# Fitting an antibody to an SCP2 domain-containing protein

This site on an SCP2 domain-containing protein poses a mixed chemical problem. Its strands expose nonpolar side chains and backbone groups open to hydrogen bonding, while flexible, positively charged lysines lie around them. A binder has to cover the greasy surface without burying polar groups unpaired. All structures and binding effects described here are computed, and only experiments could confirm them.

Target sequence: MGLNKSKDIKEMRKFDVDLEFGQQWEKHIDEMFSGAKTCEIKTERDKWASTGNICIEIESYGKPSGLTSTEAELWVHNLVKDGELCCSLVFNTDKLRAVMEDMKPYTVMGGDHKASKMHLVNIQKLLKQVGS

Starting antibody Fv: VH: EVQLVESGGGLVQPGGSLRLSCAASGFTISDYFIHWVRQAPGKGLEWVGAIDPDAKLYNYADSVKGRFTISADTSKNTAYLQMNSLRAEDTAVYYCARDLDQTVPGIFGYWGQGTLVTVSS VL: DIQMTQSPSSLSASVGDRVTITCRASQVIDDYLAWYQQKPGKAPKLLIYAADTLQSGVPSRFSGSGSGTDFTLTISSLQPEDFATYYCQQYKYGGGTFGQGTKVEIK

Predicted structure:
Amino acid sequence: MGLNKSKDIKEMRKFDVDLEFGQQWEKHIDEMFSGAKTCEIKTERDKWASTGNICIEIESYGKPSGLTSTEAELWVHNLVKDGELCCSLVFNTDKLRAVMEDMKPYTVMGGDHKASKMHLVNIQKLLKQVGS
Amino acid sequence: EVQLVESGGGLVQPGGSLRLSCAASGFTISDYFIHWVRQAPGKGLEWVGAIDPDAKLYNYADSVKGRFTISADTSKNTAYLQMNSLRAEDTAVYYCARDLDQTVPGIFGYWGQGTLVTVSS
Amino acid sequence: DIQMTQSPSSLSASVGDRVTITCRASQVIDDYLAWYQQKPGKAPKLLIYAADTLQSGVPSRFSGSGSGTDFTLTISSLQPEDFATYYCQQYKYGGGTFGQGTKVEIK
């Protein structure tokens, strides 16, 4: 990828992804690459780099959507800054859904049409919860 | 120094409209959620709503949904509360507030002085 | 809908007394609890967040405790400037919910 500036690398580190990731997630990574998987793919822009948070959609126009309704096996959350992909977070969808029920993160409205209900969730807390 | 200054309060008849302003200094308004909190005379505090101008995220209390709209003008570093279909129970001092930090919403670390809105028939 | 219930509604105490104010949430809010002080004609002032973390500039006689649903604000030695109304606030759900307030009067 074209993300080799020291500033971009430093901002990814502010993100402080729990590096137990390599050991605890090795089996999940093997499963993802050894079989065909369906993916729900989302993109988070810019603000995650300063806040440490992402938005995960759960309803749209008062009806289940996003994480609530997806039948995809994997949830992929691309983190983009200044038009460049910094990294991708890949979750087992069922595990992510279960973790969200436990965390009960802050809820906001938003989206391009201002009709989406979303969880605003801290990335570091999410990754620690998923990896525990 | 973080400062928030509300203006635009006054006397208005039921069914009327009023727009409040929250001028911010010492920080960039688009970096934080900006909240409105009100307090009826002799009563406790009630959260009204919030906006994150940059991410276009928002939420409102049920008591004001459909009647109140929060907006921001980032070029003026100012948030607004547009209040429509005003009722007597909307009589209160209205404060704007900023979160303590960018990560955890809802801890009101900074407050303006408040502006009084009186809705009187 | 989450309810925040403070006790007592008001109290009178002498300078030097230990004062305790309680706050109960109708649901588990973990440590997502803040305390505010408000003097007449002034905006609220943040005292404590995360149940027990003292905000910068707040005197050490103020302390908070609790987790889950039951929380306490303690003033270890009441001073004349502590005459005020105190509010708890949960910030786990929605924009936050305040307790009804506790008025502290100095004898």

HC and LC denote the binder's heavy and light chains, each numbered sequentially rather than by an antibody convention. Each step modifies the running best, initially the starting design, and is compared with it.

## Step 1

Q: HC threonine 103 to isoleucine with LC glycine 94 to aspartate: keep or toss, binding-wise?

A: Toss; predicted binding worsens. HC Thr103 in CDR-H3 hydrogen-bonds to the backbone of target Thr51 and, through its own backbone, to target Asn53. The backbone of LC Gly94 in CDR-L3 bonds to target Tyr106. Isoleucine may be too bulky and nonpolar for its spot, but the variant cannot be placed reliably, and either substitution could be responsible.

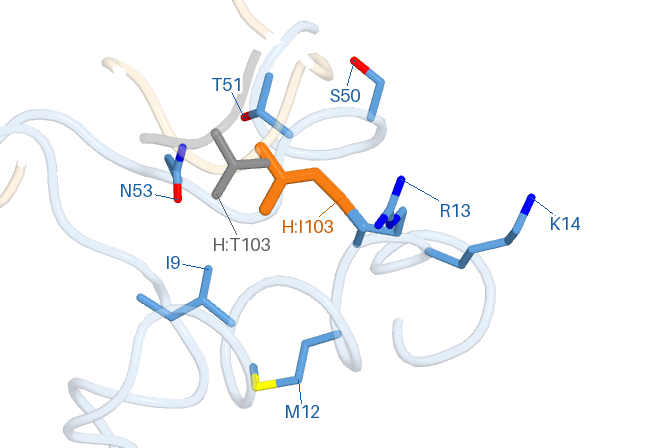
HC threonine 103 to isoleucine near target Ser50, Thr51 and Asn53, with the old side chain gray, the new one orange and target residues blue. Each close-up shows one of several predicted models, with close polar atoms joined by dashes; the text follows the consensus of the predictions, so the two can differ.

## Step 2

Q: Label the variant with HC alanine 55 to glycine and HC tyrosine 58 to histidine as gain, loss or neutral for binding.

A: A predicted loss. In CDR-H2, HC Ala55 only grazes target Lys47. HC Tyr58 lies against target Met109, Gly110 and Lys114, pairs backbones with Met109 and hydrogen-bonds to the Lys114 backbone. The new contacts are uncertain, though histidine offers less nonpolar surface and glycine may loosen the loop.

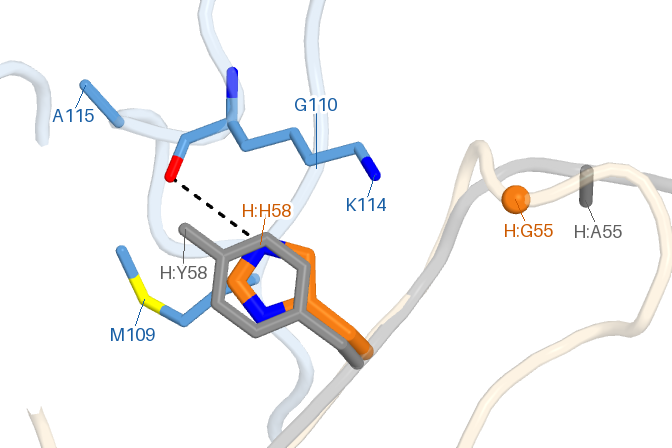
HC tyrosine 58 to histidine and alanine 55 to glycine, with target Met109, Gly110 and Lys114.

## Step 3

Q: Does HC aspartate 31 to serine with LC tyrosine 91 to valine hurt binding?

A: Yes, it hurts predicted binding badly. HC Asp31 in CDR-H1 merely brushes target Lys47, as LC Tyr91 in CDR-L3 does target Tyr106. Such faint contacts do not explain so large a loss, and the variant has no dependable bound structure.

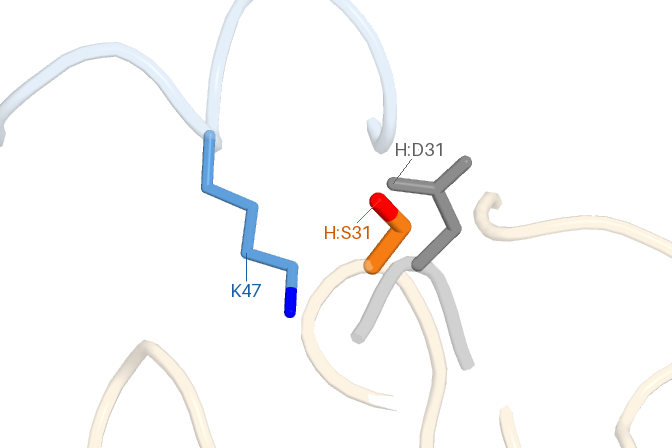
HC aspartate 31 to serine, with target Lys47.

## Step 4

Q: How would you rate HC histidine 35 to phenylalanine with LC tyrosine 93 to tryptophan for binding?

A: Very harmful, by the prediction. HC His35 in CDR-H1 hardly reaches target Tyr106, while LC Tyr93 in CDR-L3 rests against target Lys104. Both replacements are larger and might crowd their surroundings, but the modelled complex is too uncertain to show this.

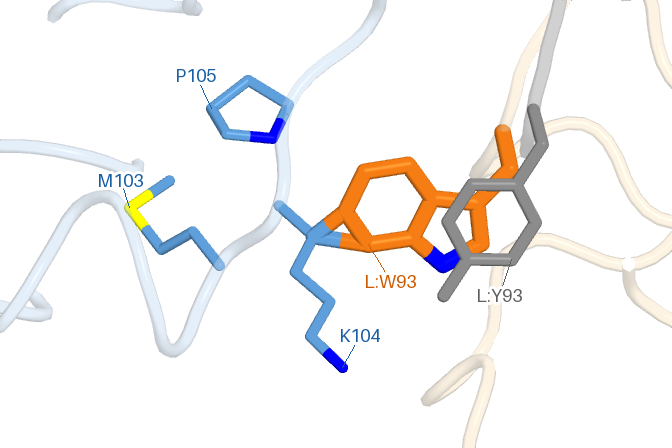
LC tyrosine 93 to tryptophan, with target Met103, Lys104 and Pro105.

## Step 5

Q: Does HC aspartate 52 to serine with HC alanine 55 to asparagine weaken the interaction?

A: Yes, the computed interaction weakens greatly. HC Asp52 in CDR-H2 forms a salt bridge with target Lys47, the lysine that HC Ala55 skims. No trustworthy pose emerges. Neutral serine cannot supply the charge pair, a plausible cause, although the asparagine may contribute.

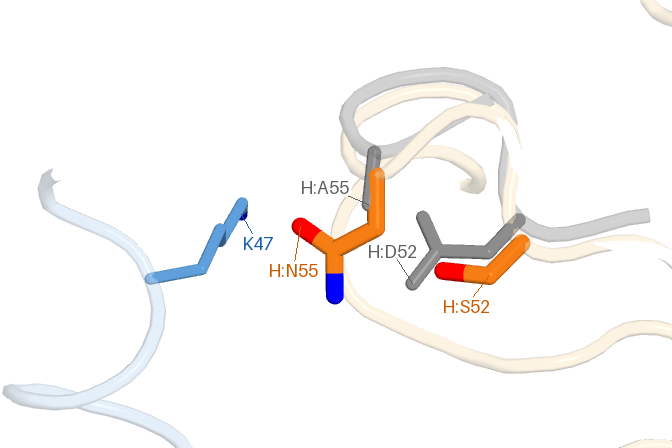
HC alanine 55 to asparagine and aspartate 52 to serine, with target Lys47.

## Step 6

Q: Is a variant with HC serine 30 to arginine, HC threonine 103 to isoleucine and LC glycine 94 to asparagine likely to gain or lose affinity?

A: It is expected to lose a great deal. The backbone of HC Ser30 in CDR-H1 hydrogen-bonds to target Lys47, so arginine here could bring like charges together. The bonds from HC Thr103 to target Thr51 and Asn53, and from LC Gly94 to target Tyr106, are also at stake. With the new arrangement unresolved, no single substitution can be blamed.

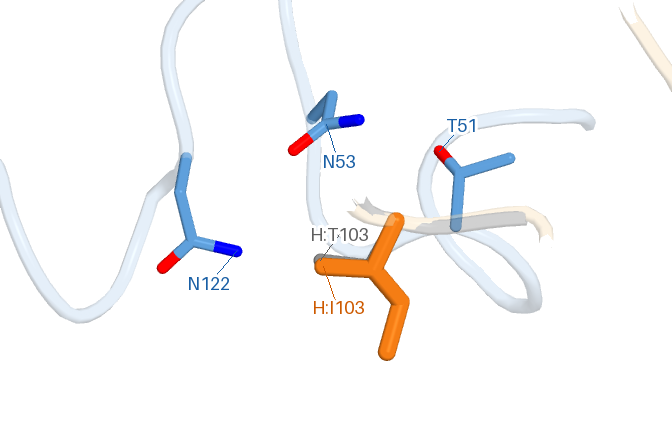
HC threonine 103 to isoleucine, with target Thr51, Asn53 and Asn122.

## Step 7

Q: HC tyrosine 58 to phenylalanine with LC glycine 94 to histidine: keep or toss?

A: Keep; predicted binding improves greatly, and both substitutions enter the running best. HC Phe58 retains the backbone pairing with target Met109 and the packing against Met109 and Lys114. It gives up the bond to the target Lys114 backbone and the contact with Gly110. LC His94 loses glycine's bond to target Tyr106 and only brushes Tyr106 and Thr107, while nearby LC Lys92 gains a hydrogen bond to the backbone of target Met103.

The ring at HC 58 thus seems to matter more than its hydroxyl, and CDR-L3 may settle more favorably. The credit cannot be divided between the two substitutions.

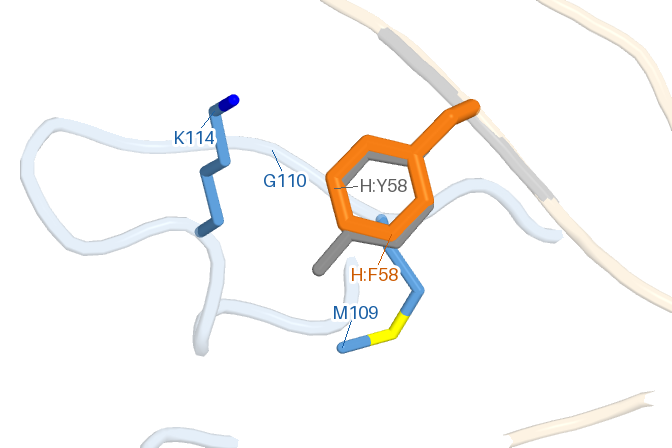
HC tyrosine 58 to phenylalanine, with target Met109, Gly110 and Lys114 and the old binder laid onto the new pose.

## Step 8

Q: Gain, loss or neutral for binding: HC aspartate 54 to arginine, HC proline 105 to asparagine and LC lysine 92 to arginine?

A: A large predicted loss. HC Asp54 in CDR-H2 lightly touches target Lys47, HC Pro105 in CDR-H3 sits against target Tyr106, and LC Lys92 bonds to the target Met103 backbone. The variant's placement is unclear. Reversing a charge near a lysine and removing proline's rigid, nonpolar ring are both possible costs.

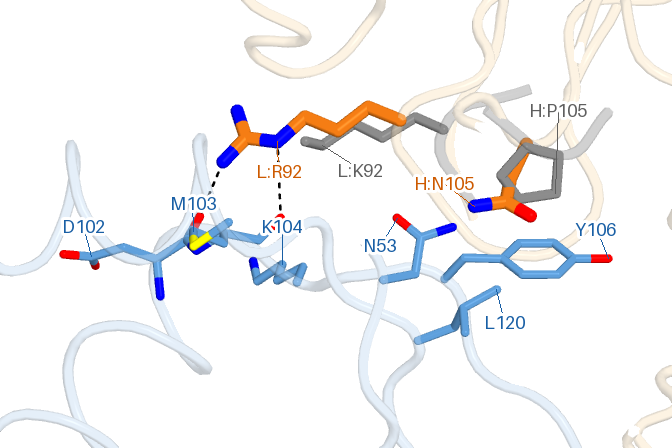
LC lysine 92 to arginine and HC proline 105 to asparagine, with target Met103, Lys104, Tyr106 and Leu120.

## Step 9

Q: Does combining HC aspartate 54 to tryptophan, HC asparagine 59 to tyrosine and LC tyrosine 32 to glutamine hurt binding?

A: Yes, modelled binding suffers severely. HC Asp54 has only glancing contact with target Lys47, but HC Asn59 in CDR-H2 hydrogen-bonds to the target Thr107 backbone, and LC Tyr32 in CDR-L1 to target Lys125. Hydrogen bonds depend on reach and angle, which the replacements may not match. No reliable structure is available to check this.

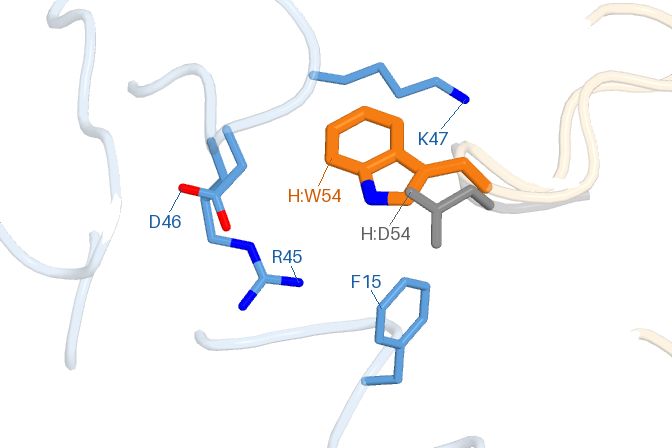
HC aspartate 54 to tryptophan, with target Phe15, Arg45 and Lys47 and the variant laid onto the earlier design's pose.

## Step 10

Q: Rate HC phenylalanine 33 to proline with HC leucine 57 to phenylalanine as a modification to binding.

A: Strongly harmful, as computed. HC Phe33 in CDR-H1 covers target Val108 and Leu120, and HC Leu57 in CDR-H2 meets target Cys55 and Val108, all on the nonpolar strand surface. Proline probably covers less and may distort its loop, while phenylalanine may not fit leucine's space. Both ideas remain inferences without a credible pose.

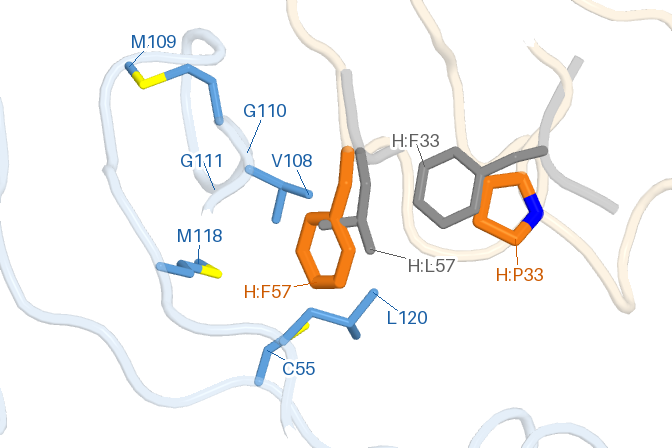
HC leucine 57 to phenylalanine and phenylalanine 33 to proline, with target Cys55, Val108 and Leu120.

## Step 11

Q: Does HC asparagine 59 to tyrosine with LC tyrosine 32 to glutamine weaken the interaction?

A: Yes, the predicted interaction is much weaker. This repeats step 9 with HC Asp54 intact, so the pair causes a large loss even without the tryptophan. The geometry is again undetermined, but disturbing the bond to target Thr107, to target Lys125 or to both would fit.

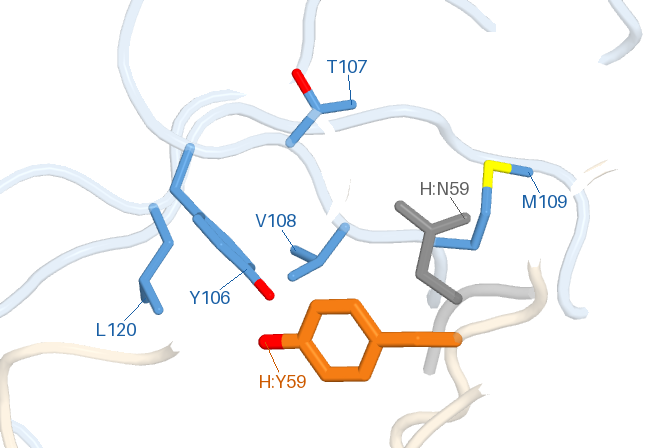
HC asparagine 59 to tyrosine, with target Tyr106, Thr107 and Val108 and the variant superimposed on the earlier design's pose.

## Step 12

Q: Assess whether HC phenylalanine 33 to arginine, HC phenylalanine 58 to isoleucine and LC tyrosine 93 to aspartate together raise or lower affinity.

A: Affinity is expected to fall sharply. Three aromatic rings go at once: HC Phe33 on target Val108 and Leu120, HC Phe58 on target Met109 and Lys114, and LC Tyr93 on target Lys104. The variant finds no convincing position. Reduced packing and a charge facing the greasy patch are reasonable suspects.

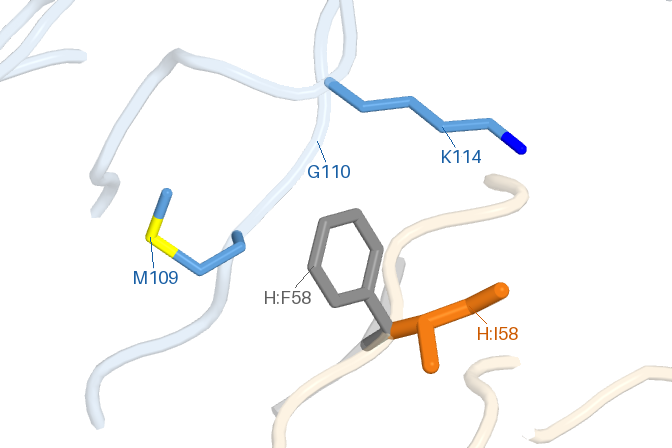
HC phenylalanine 58 to isoleucine, with target Met109, Gly110 and Lys114 and the variant overlaid on the earlier design's pose.

## Step 13

Q: HC phenylalanine 58 to tyrosine with HC proline 105 to glutamate: keep or toss?

A: Toss; computed binding is far worse. HC Phe58 lies against target Met109 and Lys114, and HC Pro105 against target Tyr106, but their replacements cannot be located with confidence. Since tyrosine fits at HC 58 in the starting design, suspicion leans toward trading proline for a flexible, charged side chain. The restored hydroxyl may also cost something.

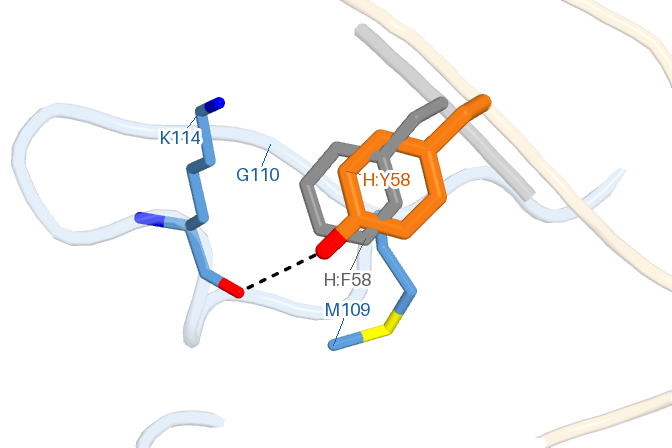
HC phenylalanine 58 to tyrosine, with target Met109, Gly110 and Lys114.

## Step 14

Q: Label HC alanine 55 to leucine with LC tyrosine 93 to phenylalanine as gain, loss or neutral for binding.

A: A predicted gain, and both substitutions join the running best. HC Leu55 packs against target Lys47, which alanine scarcely reaches, plausibly using the lysine's hydrocarbon stem. LC Phe93 stays on target Lys104 and adds a backbone-to-backbone hydrogen bond with target Thr107. HC Phe58 also picks up contact with target Gly110. Either substitution, or both, could supply the benefit.

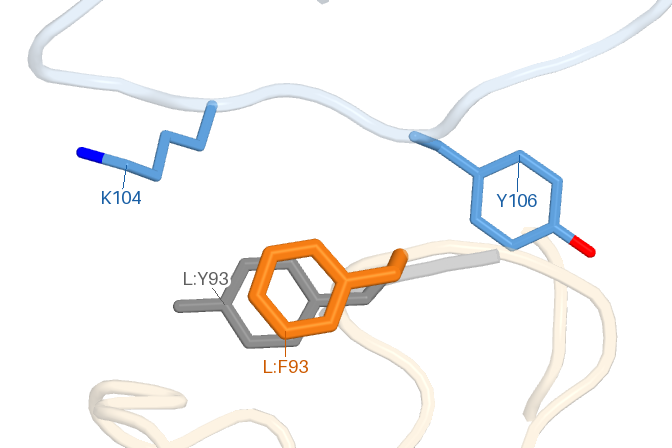
LC tyrosine 93 to phenylalanine, with target Lys104 and Tyr106.

## Step 15

Q: Does combining HC threonine 103 to serine, HC isoleucine 107 to glutamine and LC glycine 96 to leucine hurt binding?

A: No, it is predicted to help, and all three are carried forward. LC Leu96 in CDR-L3 packs against target Tyr106, where glycine makes no lasting contact, and HC Asn59 gains a hydrogen bond to that tyrosine. HC Ser103 keeps the backbone bond to target Asn53 but drops the bond to Thr51. HC 107 in CDR-H3 has no persistent target contact before or after.

The backbone bonds from LC Phe93 to target Thr107 and from LC Gly95 to target Tyr106 also disappear. The new contacts may outweigh these losses, though no substitution is tested alone.

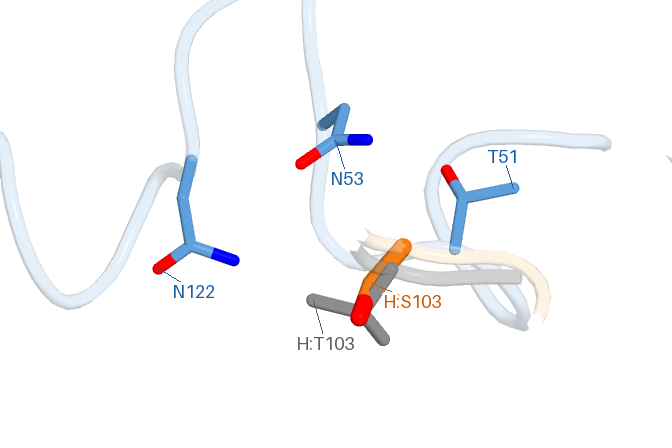
HC threonine 103 to serine, with target Thr51, Asn53 and Asn122.

## What this target wants

The overall best design combines steps 7, 14 and 15. Its interface is modelled with confidence, and it is predicted to bind far better than the starting design.

Final Fv: VH: EVQLVESGGGLVQPGGSLRLSCAASGFTISDYFIHWVRQAPGKGLEWVGAIDPDLKLFNYADSVKGRFTISADTSKNTAYLQMNSLRAEDTAVYYCARDLDQSVPGQFGYWGQGTLVTVSS VL: DIQMTQSPSSLSASVGDRVTITCRASQVIDDYLAWYQQKPGKAPKLLIYAADTLQSGVPSRFSGSGSGTDFTLTISSLQPEDFATYYCQQYKFHGLTFGQGTKVEIK

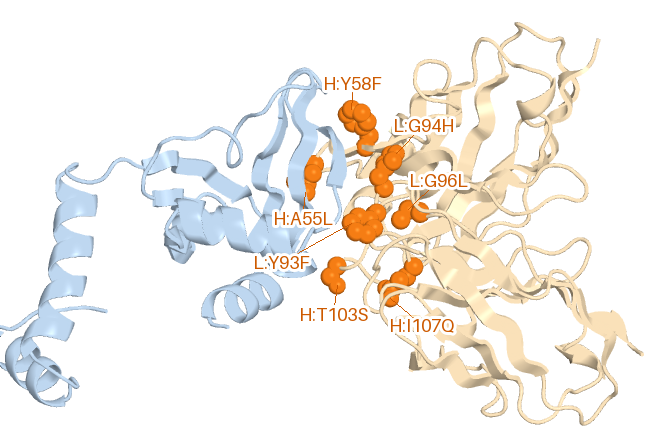
The whole final complex, with the target pale blue, the binder pale orange and side chains that differ from the start as orange spheres.

The predictions favor nonpolar cover for target Cys55, Tyr106, Val108 and Leu120, supplied by HC Phe33, HC Leu57, HC Pro105 and LC Leu96. They also favor hydrophobic side chains against the target's lysines: HC Leu55 on Lys47, LC Phe93 on Lys104 and HC Phe58 on Lys114, with the Phe58 backbone paired to target Met109.

The preferred charges are acidic, with HC Asp52 bridging to target Lys47 and, in the final model, HC Asp54 to target Arg45. HC Asn59, LC Tyr32 and LC Lys92 provide polar side chains for hydrogen bonding, while the small HC Ser30 and Ser103 bond through their backbones.

The predictions disfavor combinations that remove those acids, replace HC Phe33 or Pro105, put histidine or isoleucine at HC 58 or isoleucine at HC 103, or exchange HC Asn59 and LC Tyr32 together. Because every step changes several residues, these warnings are firmer for the combinations than for any single position.